# An antibody Fv against a bacterial serine O-acetyltransferase

A single tryptophan sat on a strand of the target site, among loops rich in acidic and basic side chains. The target was serine O-acetyltransferase from Bifidobacterium, possibly one domain of it, and the binder was an antibody Fv. No design here was made or tested: the structures were computed, and all effects on binding are predictions.

Target sequence: MQRKMCSEIGFNVFGKGLIIWHGQRIITNGEARVGDYCSISSGVVIGHGNGGAPHIGNNVEMTINSTIIGDVSIADNVRIGANALVVKDIIEPNTTWGGVPAKKISDHGTVENPVVA

Starting design: VH: EVQLQESGPSLVKPSQTLSLTCSVTGDSDTDYPYSWIRKFPGNKLEYMGYIGDDGDTYYHPSLKSRISITRDTSKNQYYLQLNSVTTEDTATYYCARSSLYYWGQGTSVTVSS VL: DIVLTQSPATLSVTPGDSVSLSCRASQSVSFYLHWYQQKSHESPRLLIKYVDERASGIPSRFSGSGSGTDFTLSINSVETEDFGMYFCQQSRSQSWTFGGGTKLEIK

Predicted starting complex, target first:
């Protein structure tokens, strides 16, 4: 399945309740840690950088083509916008981040607009 | 190499406002959140709050009525203001970046008549 | 707030001993549990991040373990430079909290 989708998904890095909206072109580093009830879509990269791999909280939404690289911490209930590049810590929970490099674009995250399986 | 240095008065009288500065050198990138933490006599650490890279703040509820954290990104400086201090605010005050990987050296503040 | 309870409050040991320091959280902090060392007249130094990942430059005699609410910092063969205060810290909630600390002192 993963080879047909051109994906390398390490399910061992995710907690329970992962939602995969579209499974193509997803790459996850085996040293990353991701919490429960997260969602990912096509083109999401969770990658190693200098210093380590990401630690991502619960109920985080990583939308199409978003990229999270390096030893960064992502708080609970964060939404990462399409095509965003996260290379620094996101310590504010329940916020939305977008752009290259990612910056906060909303004080509302996945609590107000939860992902429903 | 990034370095953080706290500065400000070492003695403040009760009911006055404590004002501290965190100066950041060794990295001109100002797109980071900064936190203030204090250590009381008896080695108890308290997280006070942060200022985000967009200027939004979070304050611990126990301090919310008295605390203000601000910044001047042109100087790469971050400021703590704590109003109406009492002797219970006597502590060593630290600033730290992001997920508390980088800490300043700390500055000791005594609140006394 | 999430309360972190550290035990024992003081641990007296001889260099070469192996020790374990406990941190218990009042509710789950998932993997958002970190350990700091603070020696006299120094700022806190990150030892272990995310339960069991040693920070850069930290000797291998330090290790962490645990999950959810119960966490342990282990020091295998304590050295003289290891004496000082040890704090756990949680970053799961927005109100980050520290444990009350364990003082590691020479017997």
């Amino acid at each position: 399945m993963q080879r047909k989708m051109c994906s390398e998904i390490g399910f061992n890095v995710f907690g329970k309740g992962l939602i995969i909206w579209h499974g193509q072109r997803i790459i996850t580093n085996g040293e990353a840690r991701v919490g429960d009830y997260c969602s990912i879509s096509s083109g999401v990269v969770i990658g190693h950088g200098n210093g380590g791999a990401p630690h991502i909280g619960n109920n985080v939404e990583m939308t199409i083509n978003s990229t999270i690289i390096g030893d960064v911490s992502i708080a609970d209930n964060v939404r990462i916008g399409a095509n965003a590049l996260v290379v620094k810590d996101i310590i504010e929970p329940n916020t939305t981040w977008g752009g290259v490099p990612a910056k906060k674009i909303s004080d509302h995250g996945t609590v107000e607009n939860p992902v429903v399986a | 190499e990034v370095q953080l240095q706290e500065s400000g008065p070492s003695l403040v009288k009760p009911s006055q406002t404590l004002s501290l500065t965190c100066s950041v050198t060794g990295d001109s990138d100002t797109d980071y959140p900064y936190s203030w933490i204090r250590k009381f006599p008896g080695n108890k650490l308290e997280y006070m709050g942060y200022i985000g890279d967009d200027g939004d703040t979070y304050y611990h509820p126990s301090l919310k009525s008295r605390i203000s954290i601000t910044r001047d990104t042109s100087k790469n400086q971050y400021y703590l203001q704590l109003n109406s201090v009492t002797t219970e605010d006597t502590a060593t005050y630290y600033c730290a970046r992001s997920s508390l990987y980088y800490w300043g050296q700390g500055t000791s503040v005594t609140v006394s008549s | 707030d999430i309360v972190l309870t550290q035990s024992p409050a003081t641990l007296s040991v001889t260099p070469g001993d192996s020790v374990s320091l406990s941190c218990r959280a009042s509710q789950s902090v998932s993997f958002y549990l970190h350990w700091y060392q603070q020696k006299s007249h120094e700022s806190p130094r990150l030892l272990i991040k995310y339960v069991d990942e040693r920070a850069s430059g930290i000797p291998s005699r330090f290790s962490g373990s645990g999950s959810g609410t119960d966490f342990t910092l282990s020091i295998n063969s304590v050295e003289t430079e290891d004496f000082g205060m040890y704090f756990c810290q949680q970053s799961r909630s927005q109100s980050w909290t520290f444990g009350g600390g364990t003082k590691l002192e020479i017997k």

Binder residues are marked HC (heavy chain) or LC (light chain) and numbered sequentially along each chain, not by an antibody scheme. Unmarked residues belong to the target. Each trial was compared with the template, the best design up to that point.

## The basic side chains and the Asp89 loop

Trial 1 made HC Asp31Pro in CDR-H1 and LC Glu53Phe in CDR-L2, and the calculation strongly disfavored it. The aspartate's backbone had hydrogen-bonded to Lys88, while the glutamate had formed a salt bridge with Arg33 and a hydrogen bond with His55. The variant had no reliable binding pose. Proline may have distorted its loop, and phenylalanine offered the arginine no countercharge.

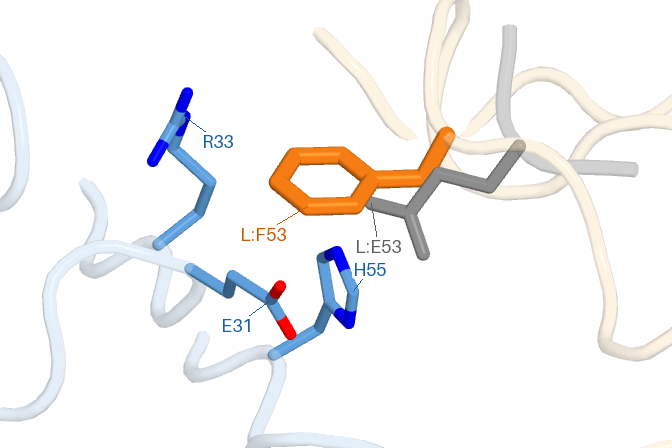
LC Glu53Phe near Glu31, Arg33 and His55, with the old side chain gray, the new one orange and target residues blue. Each close-up shows one of several predicted models, with close polar atoms joined by dashes; the text follows the consensus of the predictions, so the two can differ.

In trial 2, HC Asp56Trp in CDR-H2 and HC Ser99His in CDR-H3 left the ranking about level. The aspartate had paired with Lys104 while lying near the like charges of Glu92 and Asp107; tryptophan only grazed these residues. Histidine kept a hydrogen bond to Asp89 and packed against it and Ser73. Relief of repulsion may have offset the losses, which included the LC Glu53 salt bridge to Arg33.

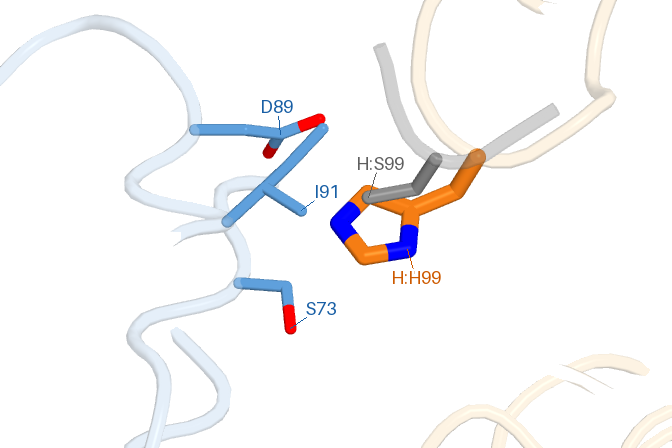
HC Ser99His beside Ser73, Asp89 and Ile91.

Trial 3 combined HC Ser98Tyr in CDR-H3 with LC Trp96Phe in CDR-L3, and the predicted effect was roughly neutral. The serine had rested on Asp89, whereas tyrosine lay against Ile91. The smaller phenylalanine gave up the tryptophan's contact with that same isoleucine, so one ring may have stood in for another.

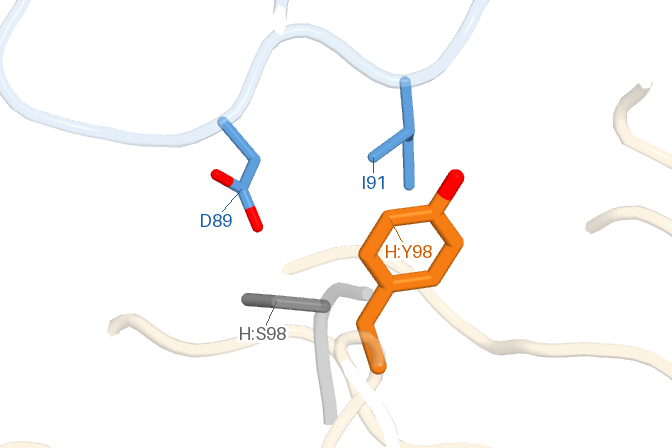
HC Ser98Tyr with Asp89 and Ile91.

## Aromatic contacts and neighboring polar groups

With HC Tyr50Gly and HC Asp56Glu, both in CDR-H2, trial 4 ranked far lower. The tyrosine had covered Ile91 and Glu92, and glycine left no side chain to do so. Glutamate lengthened an acid already close to target acids. Either could explain why no dependable pose emerged.

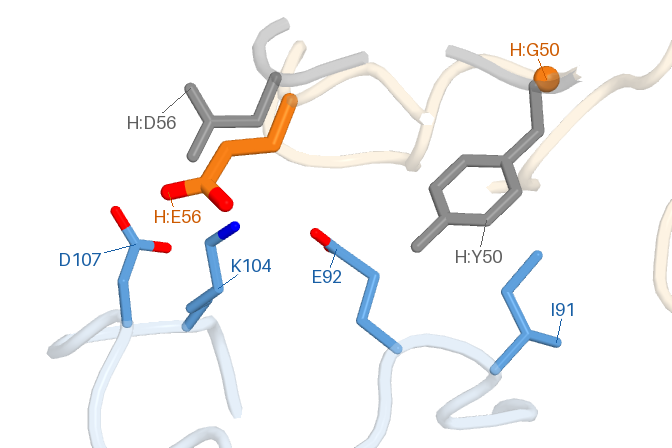
HC Tyr50Gly and HC Asp56Glu laid onto the template's pose, near Ile91, Glu92, Lys104 and Asp107.

The predicted effect of trial 5, HC Tyr32Asp in CDR-H1 with LC Phe31Asp in CDR-L1, was strongly negative. The tyrosine had packed on Lys88, and the phenylalanine on Arg33 and His55. The variant could not be placed with confidence. Although acids might seem suited to these partners, they lacked the broad surface of a ring and are costly to bury.

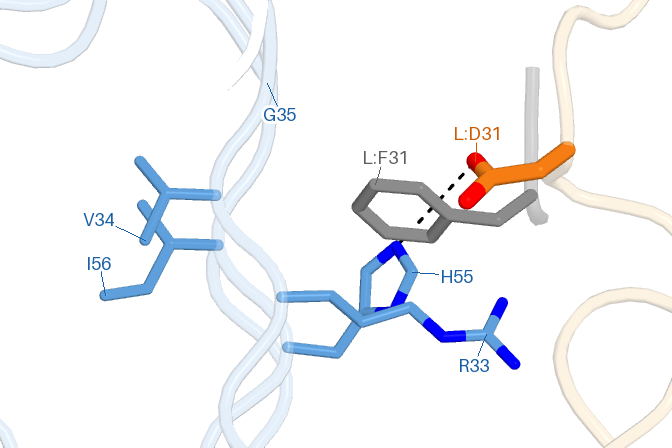
LC Phe31Asp near Arg33, Val34, His55 and Ile56.

Trial 6 paired HC Asp56Glu with HC Tyr101Met in CDR-H3 and was disfavored. Glutamate kept the negative charge but lost the salt bridge, merely brushing Glu92 and Lys104. Methionine, lacking a hydroxyl, dropped the tyrosine's hydrogen bond to Asp71. Polar contacts thus disappeared with nothing evident in return.

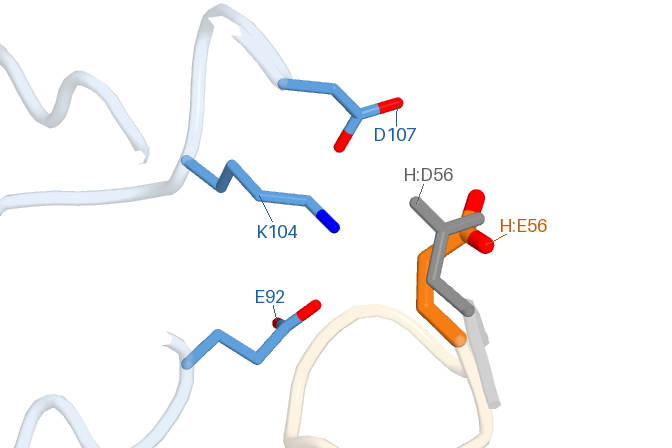
HC Asp56Glu among Glu92, Lys104 and Asp107.

Trial 7 paired HC Tyr101Lys with LC Ser30Gln in CDR-L1 and ranked higher. The serine had made no lasting contact, but the longer glutamine reached Asn58 with a hydrogen bond. Lysine lost the bond to Asp71 and found no stable partner, though its charge may have suited the acidic surroundings. Elsewhere, HC Asp54 packed on Lys104 and LC Tyr32 bonded to the Ile56 backbone. Both changes entered the template, their separate shares unknown.

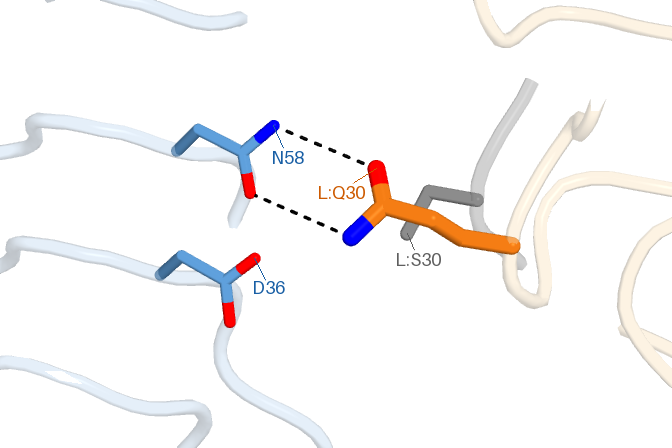
LC Ser30Gln with Asp36 and Asn58.

## CDR-L1 and the Arg33 patch

HC Asp54Ser in CDR-H2 and LC Phe31Tyr made little predicted difference in trial 8. Serine replaced a salt bridge to Lys104 with a hydrogen bond and removed a charge near Glu92 and Asp107, plausibly an even trade. Phenylalanine had touched Arg33, Val34 and His55, but tyrosine held only Arg33. The bond from LC Gln30 to Asn58 also lapsed.

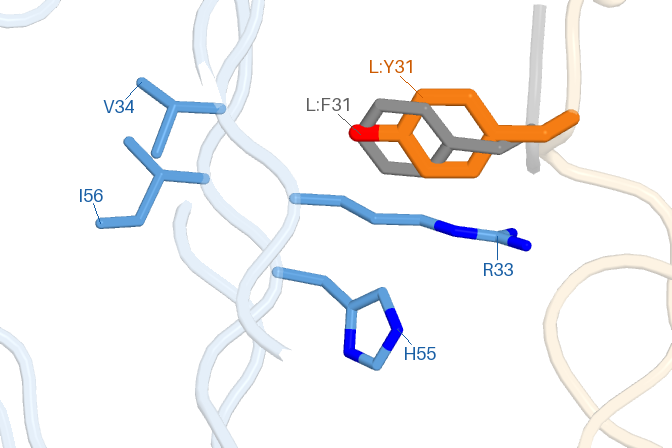
LC Phe31Tyr near Arg33, Val34, His55 and Ile56.

When LC Phe31Tyr was joined by HC Ser99Asp in trial 9, the design ranked lower. This time tyrosine packed on Arg33 and His55 and hydrogen-bonded to the backbone of Arg33 and Ile56. Aspartate, however, replaced the serine's hydrogen bonds to Asp89 with a like-charge encounter. Since the tyrosine had been tolerated in trial 8, repulsion was the likelier cause.

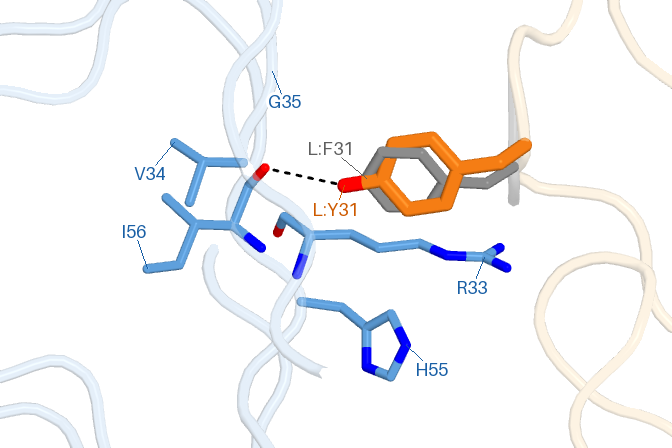
LC Phe31Tyr with Arg33, Val34, Gly35, His55 and Ile56.

The calculation disfavored trial 10, HC Tyr50Pro with LC Phe31Leu. Proline still met Ile91 but no longer Glu92. Leucine kept none of the phenylalanine's packing, and neighboring LC Tyr32 lost its bonds to the Ile56 and Gly57 backbone. Hydrophobic character alone apparently did not replace the reach and flat faces of the rings.

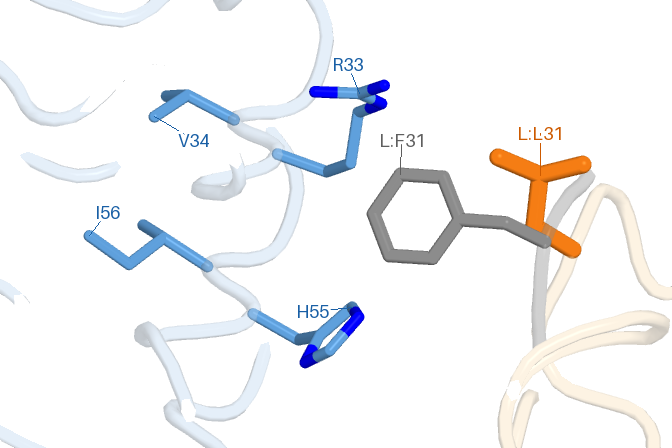
LC Phe31Leu near Arg33, Val34, His55 and Ile56.

## CDR-L2 and the heavy-chain contacts

Trial 11 introduced HC Asp54Glu and, in CDR-L2, LC Tyr50Gln; it ranked much lower. The tyrosine had packed on His55 and hydrogen-bonded to Ser73, a combination that flexible glutamine would struggle to reproduce. The longer acid may also have fitted poorly between Lys104 and the target's acids. No credible pose was available to tell these explanations apart.

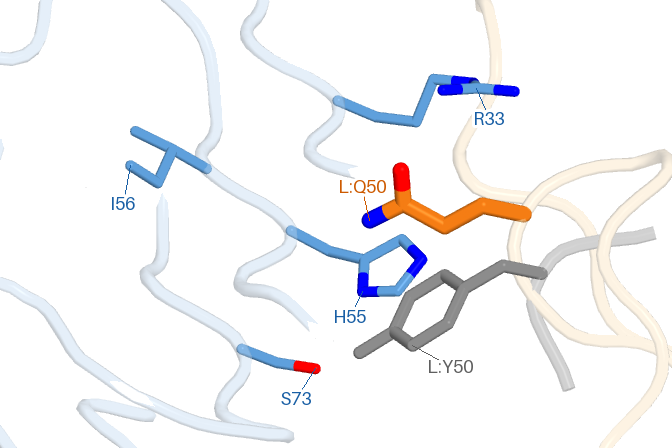
LC Tyr50Gln near Arg33, His55, Ile56 and Ser73.

For HC Asp31Tyr with LC Tyr50Ser, trial 12, the predicted effect was sharply negative. In the template, the aspartate had a salt bridge to Lys103 as well as its backbone bond to Lys88. Tyrosine removed that charge, while serine was probably too short to serve both His55 and Ser73. The pose was again unresolved.

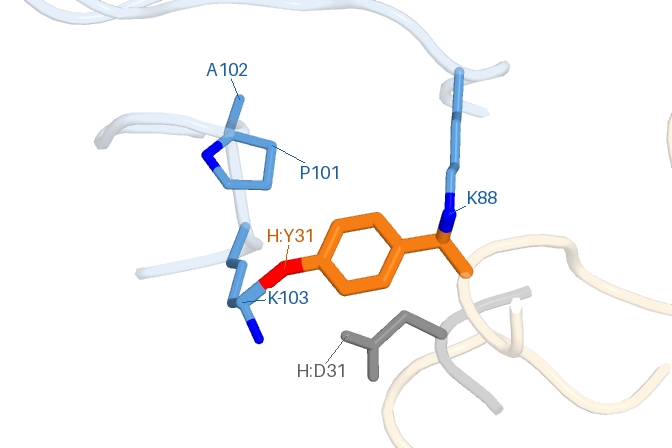
HC Asp31Tyr near Lys88, Pro101, Ala102 and Lys103.

Trial 13, HC Asp54Trp with LC Tyr32Ile in CDR-L1, was neither favored nor disfavored. Tryptophan gave up the salt bridge but bonded to the Lys104 backbone and spread over Lys104, Ile105 and Asp107. Isoleucine lost the tyrosine's backbone bonds to Ile56 and Gly57, while LC Gln30 gained a bond to Asp36. Gains and losses may have cancelled.

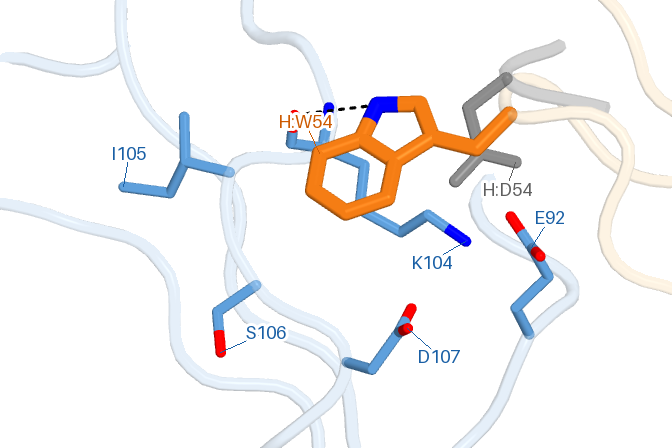
HC Asp54Trp with Glu92, Lys104, Ile105 and Asp107.

HC Pro33Arg in CDR-H1 and LC Tyr50Phe sent trial 14 far lower in the ranking. Arginine kept the proline's contact with Ile91 and added a salt bridge to Asp89. Yet HC Asp29 and HC Tyr32 lost Lys88, and HC Asp31 lost Lys103. Phenylalanine stayed on His55 but could not bond to Ser73. The new salt bridge, and another from HC Asp53 to Lys88, apparently did not compensate.

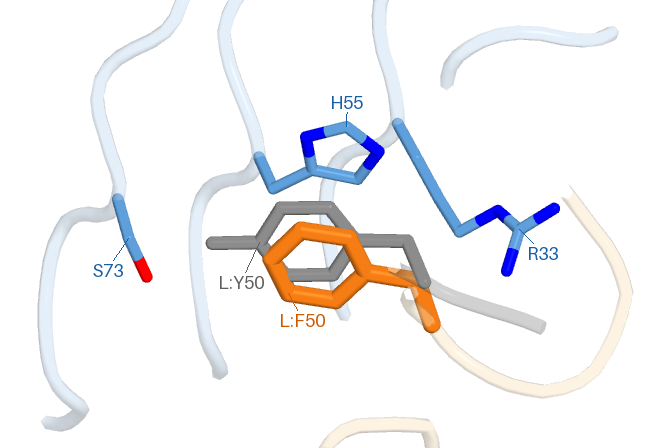
LC Tyr50Phe with Arg33, His55 and Ser73.

Trial 15, with HC Tyr32Ser and HC Tyr50Trp, ranked about the same as the template. Tryptophan preserved the packing on Ile91 and Glu92, consistent with a preference for a large ring there. Serine made only a glancing contact with Lys88, suggesting that the ring it replaced was not essential.

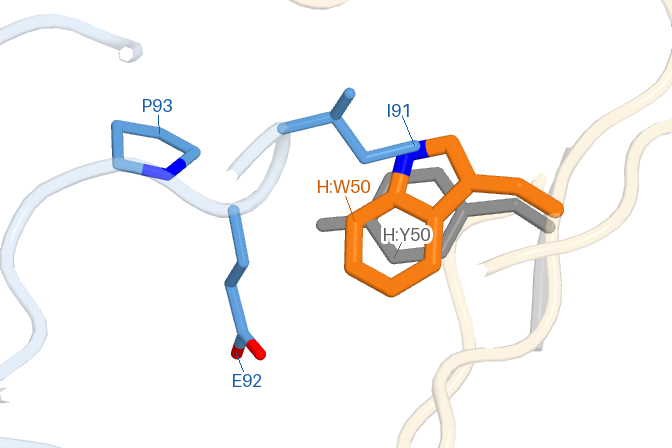
HC Tyr50Trp with Ile91, Glu92 and Pro93.

The calculation heavily disfavored trial 16, which combined the framework change LC Lys49Phe with LC Tyr50Ser. The lysine had formed a salt bridge with Asp71, adjacent to the tyrosine's contacts with His55 and Ser73. Removing the charge and the ring together may have undone the whole patch, and no trustworthy pose was found.

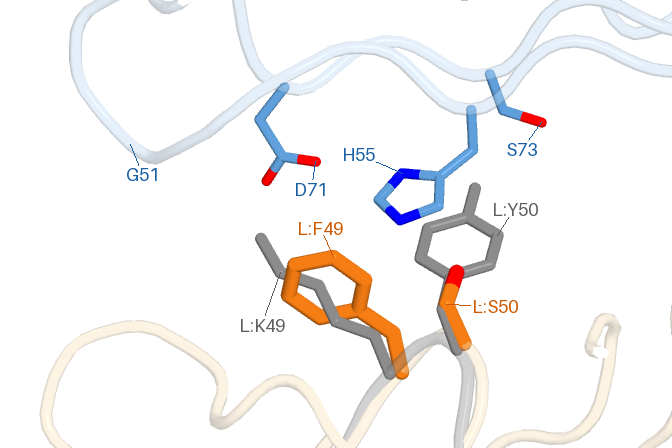
LC Lys49Phe and LC Tyr50Ser laid onto the template's pose, near Gly51, His55, Asp71 and Ser73.

## Around Glu92

In trial 17, HC Asp56Ser and the CDR-L3 change LC Gln94Leu had a positive predicted effect. Serine hydrogen-bonded to both Glu92 and Lys104, where aspartate had attracted the lysine but faced like charges. A hydroxyl can donate and accept, which probably suited this mixed patch. Leucine packed on Pro93 as glutamine had, offering a more nonpolar surface. Both changes were carried forward, although HC Asp53 now lay near the charge of Glu92.

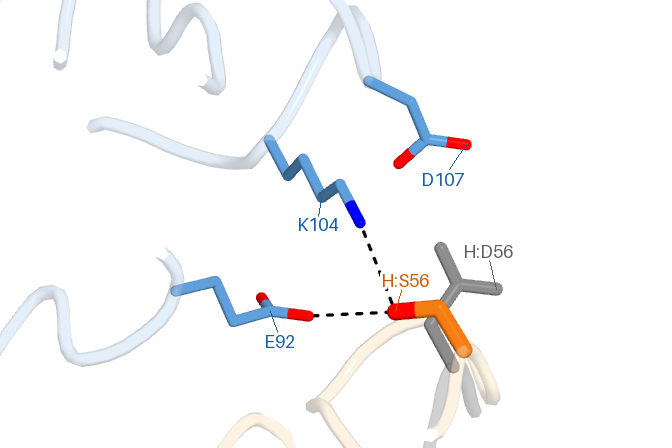
HC Asp56Ser with Glu92, Lys104 and Asp107.

Trial 18 made HC Asp53Ser in CDR-H2 and LC Tyr32Asn, and was favored by the calculation. Serine removed the like charge beside Glu92, though it scarcely touched Trp97, on which the aspartate had packed. Asparagine lost the backbone bonds to Ile56 and Gly57, and LC Phe31 left His55. Meanwhile, HC Asp31 gained a salt bridge and a backbone hydrogen bond with Lys88. Less repulsion and better engagement of Lys88 may explain the gain; the contacts showed no benefit from asparagine itself. Both changes were kept.

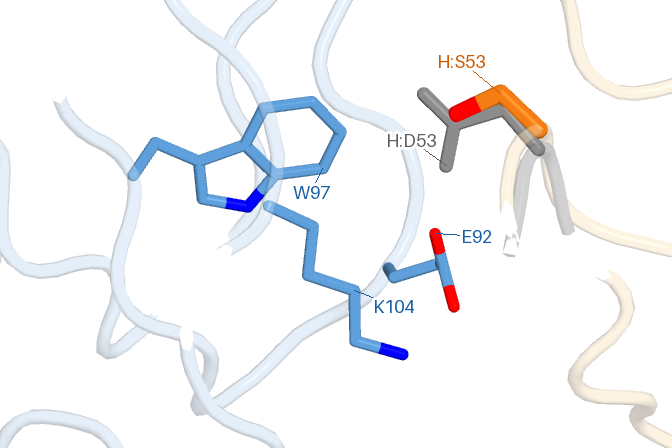
HC Asp53Ser near Glu92, Trp97 and Lys104.

## What the target wants from a binder

The best design came from trial 18 and ranked far higher than the start, with a confidently predicted interface. It carried HC Asp53Ser, HC Asp56Ser, HC Tyr101Lys, LC Ser30Gln, LC Tyr32Asn and LC Gln94Leu.

Final design: VH: EVQLQESGPSLVKPSQTLSLTCSVTGDSDTDYPYSWIRKFPGNKLEYMGYIGSDGSTYYHPSLKSRISITRDTSKNQYYLQLNSVTTEDTATYYCARSSLKYWGQGTSVTVSS VL: DIVLTQSPATLSVTPGDSVSLSCRASQSVQFNLHWYQQKSHESPRLLIKYVDERASGIPSRFSGSGSGTDFTLSINSVETEDFGMYFCQQSRSLSWTFGGGTKLEIK

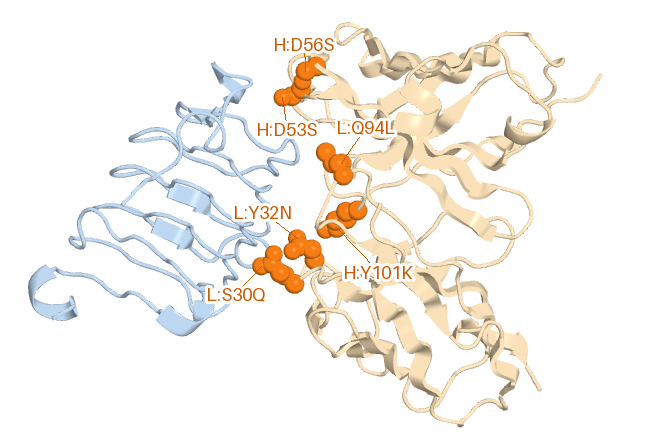
The whole final complex, with the target pale blue, the binder pale orange and side chains that differ from the start as orange spheres.

Because changes came in pairs, preferences at single positions remain inferences. The predictions favored keeping complementary charges: HC Asp29 and HC Asp31 at Lys88, LC Asp52 and LC Glu53 at Arg33, LC Lys49 at Asp71, and LC Arg92 at Asp76. They also favored aromatic rings at HC 50, over Ile91 and Glu92, and at LC 31, against Arg33. Every variant that replaced LC Tyr50, whose ring met His55 and whose hydroxyl suited Ser73, ranked far lower.

Near the target's acids, the predictions favored neutral polar side chains: serine at HC 53 and HC 56, and serine or histidine at HC 99. Glutamine at LC 30 and leucine at LC 94 accompanied gains, while HC 32, HC 54 and LC 32 tolerated quite different side chains. The calculation argued against adding an acid beside Asp89, lengthening the CDR-H2 acids, stripping the rings from HC 50, LC 31 or LC 50, and disturbing the hold of CDR-H1 on the target's lysines.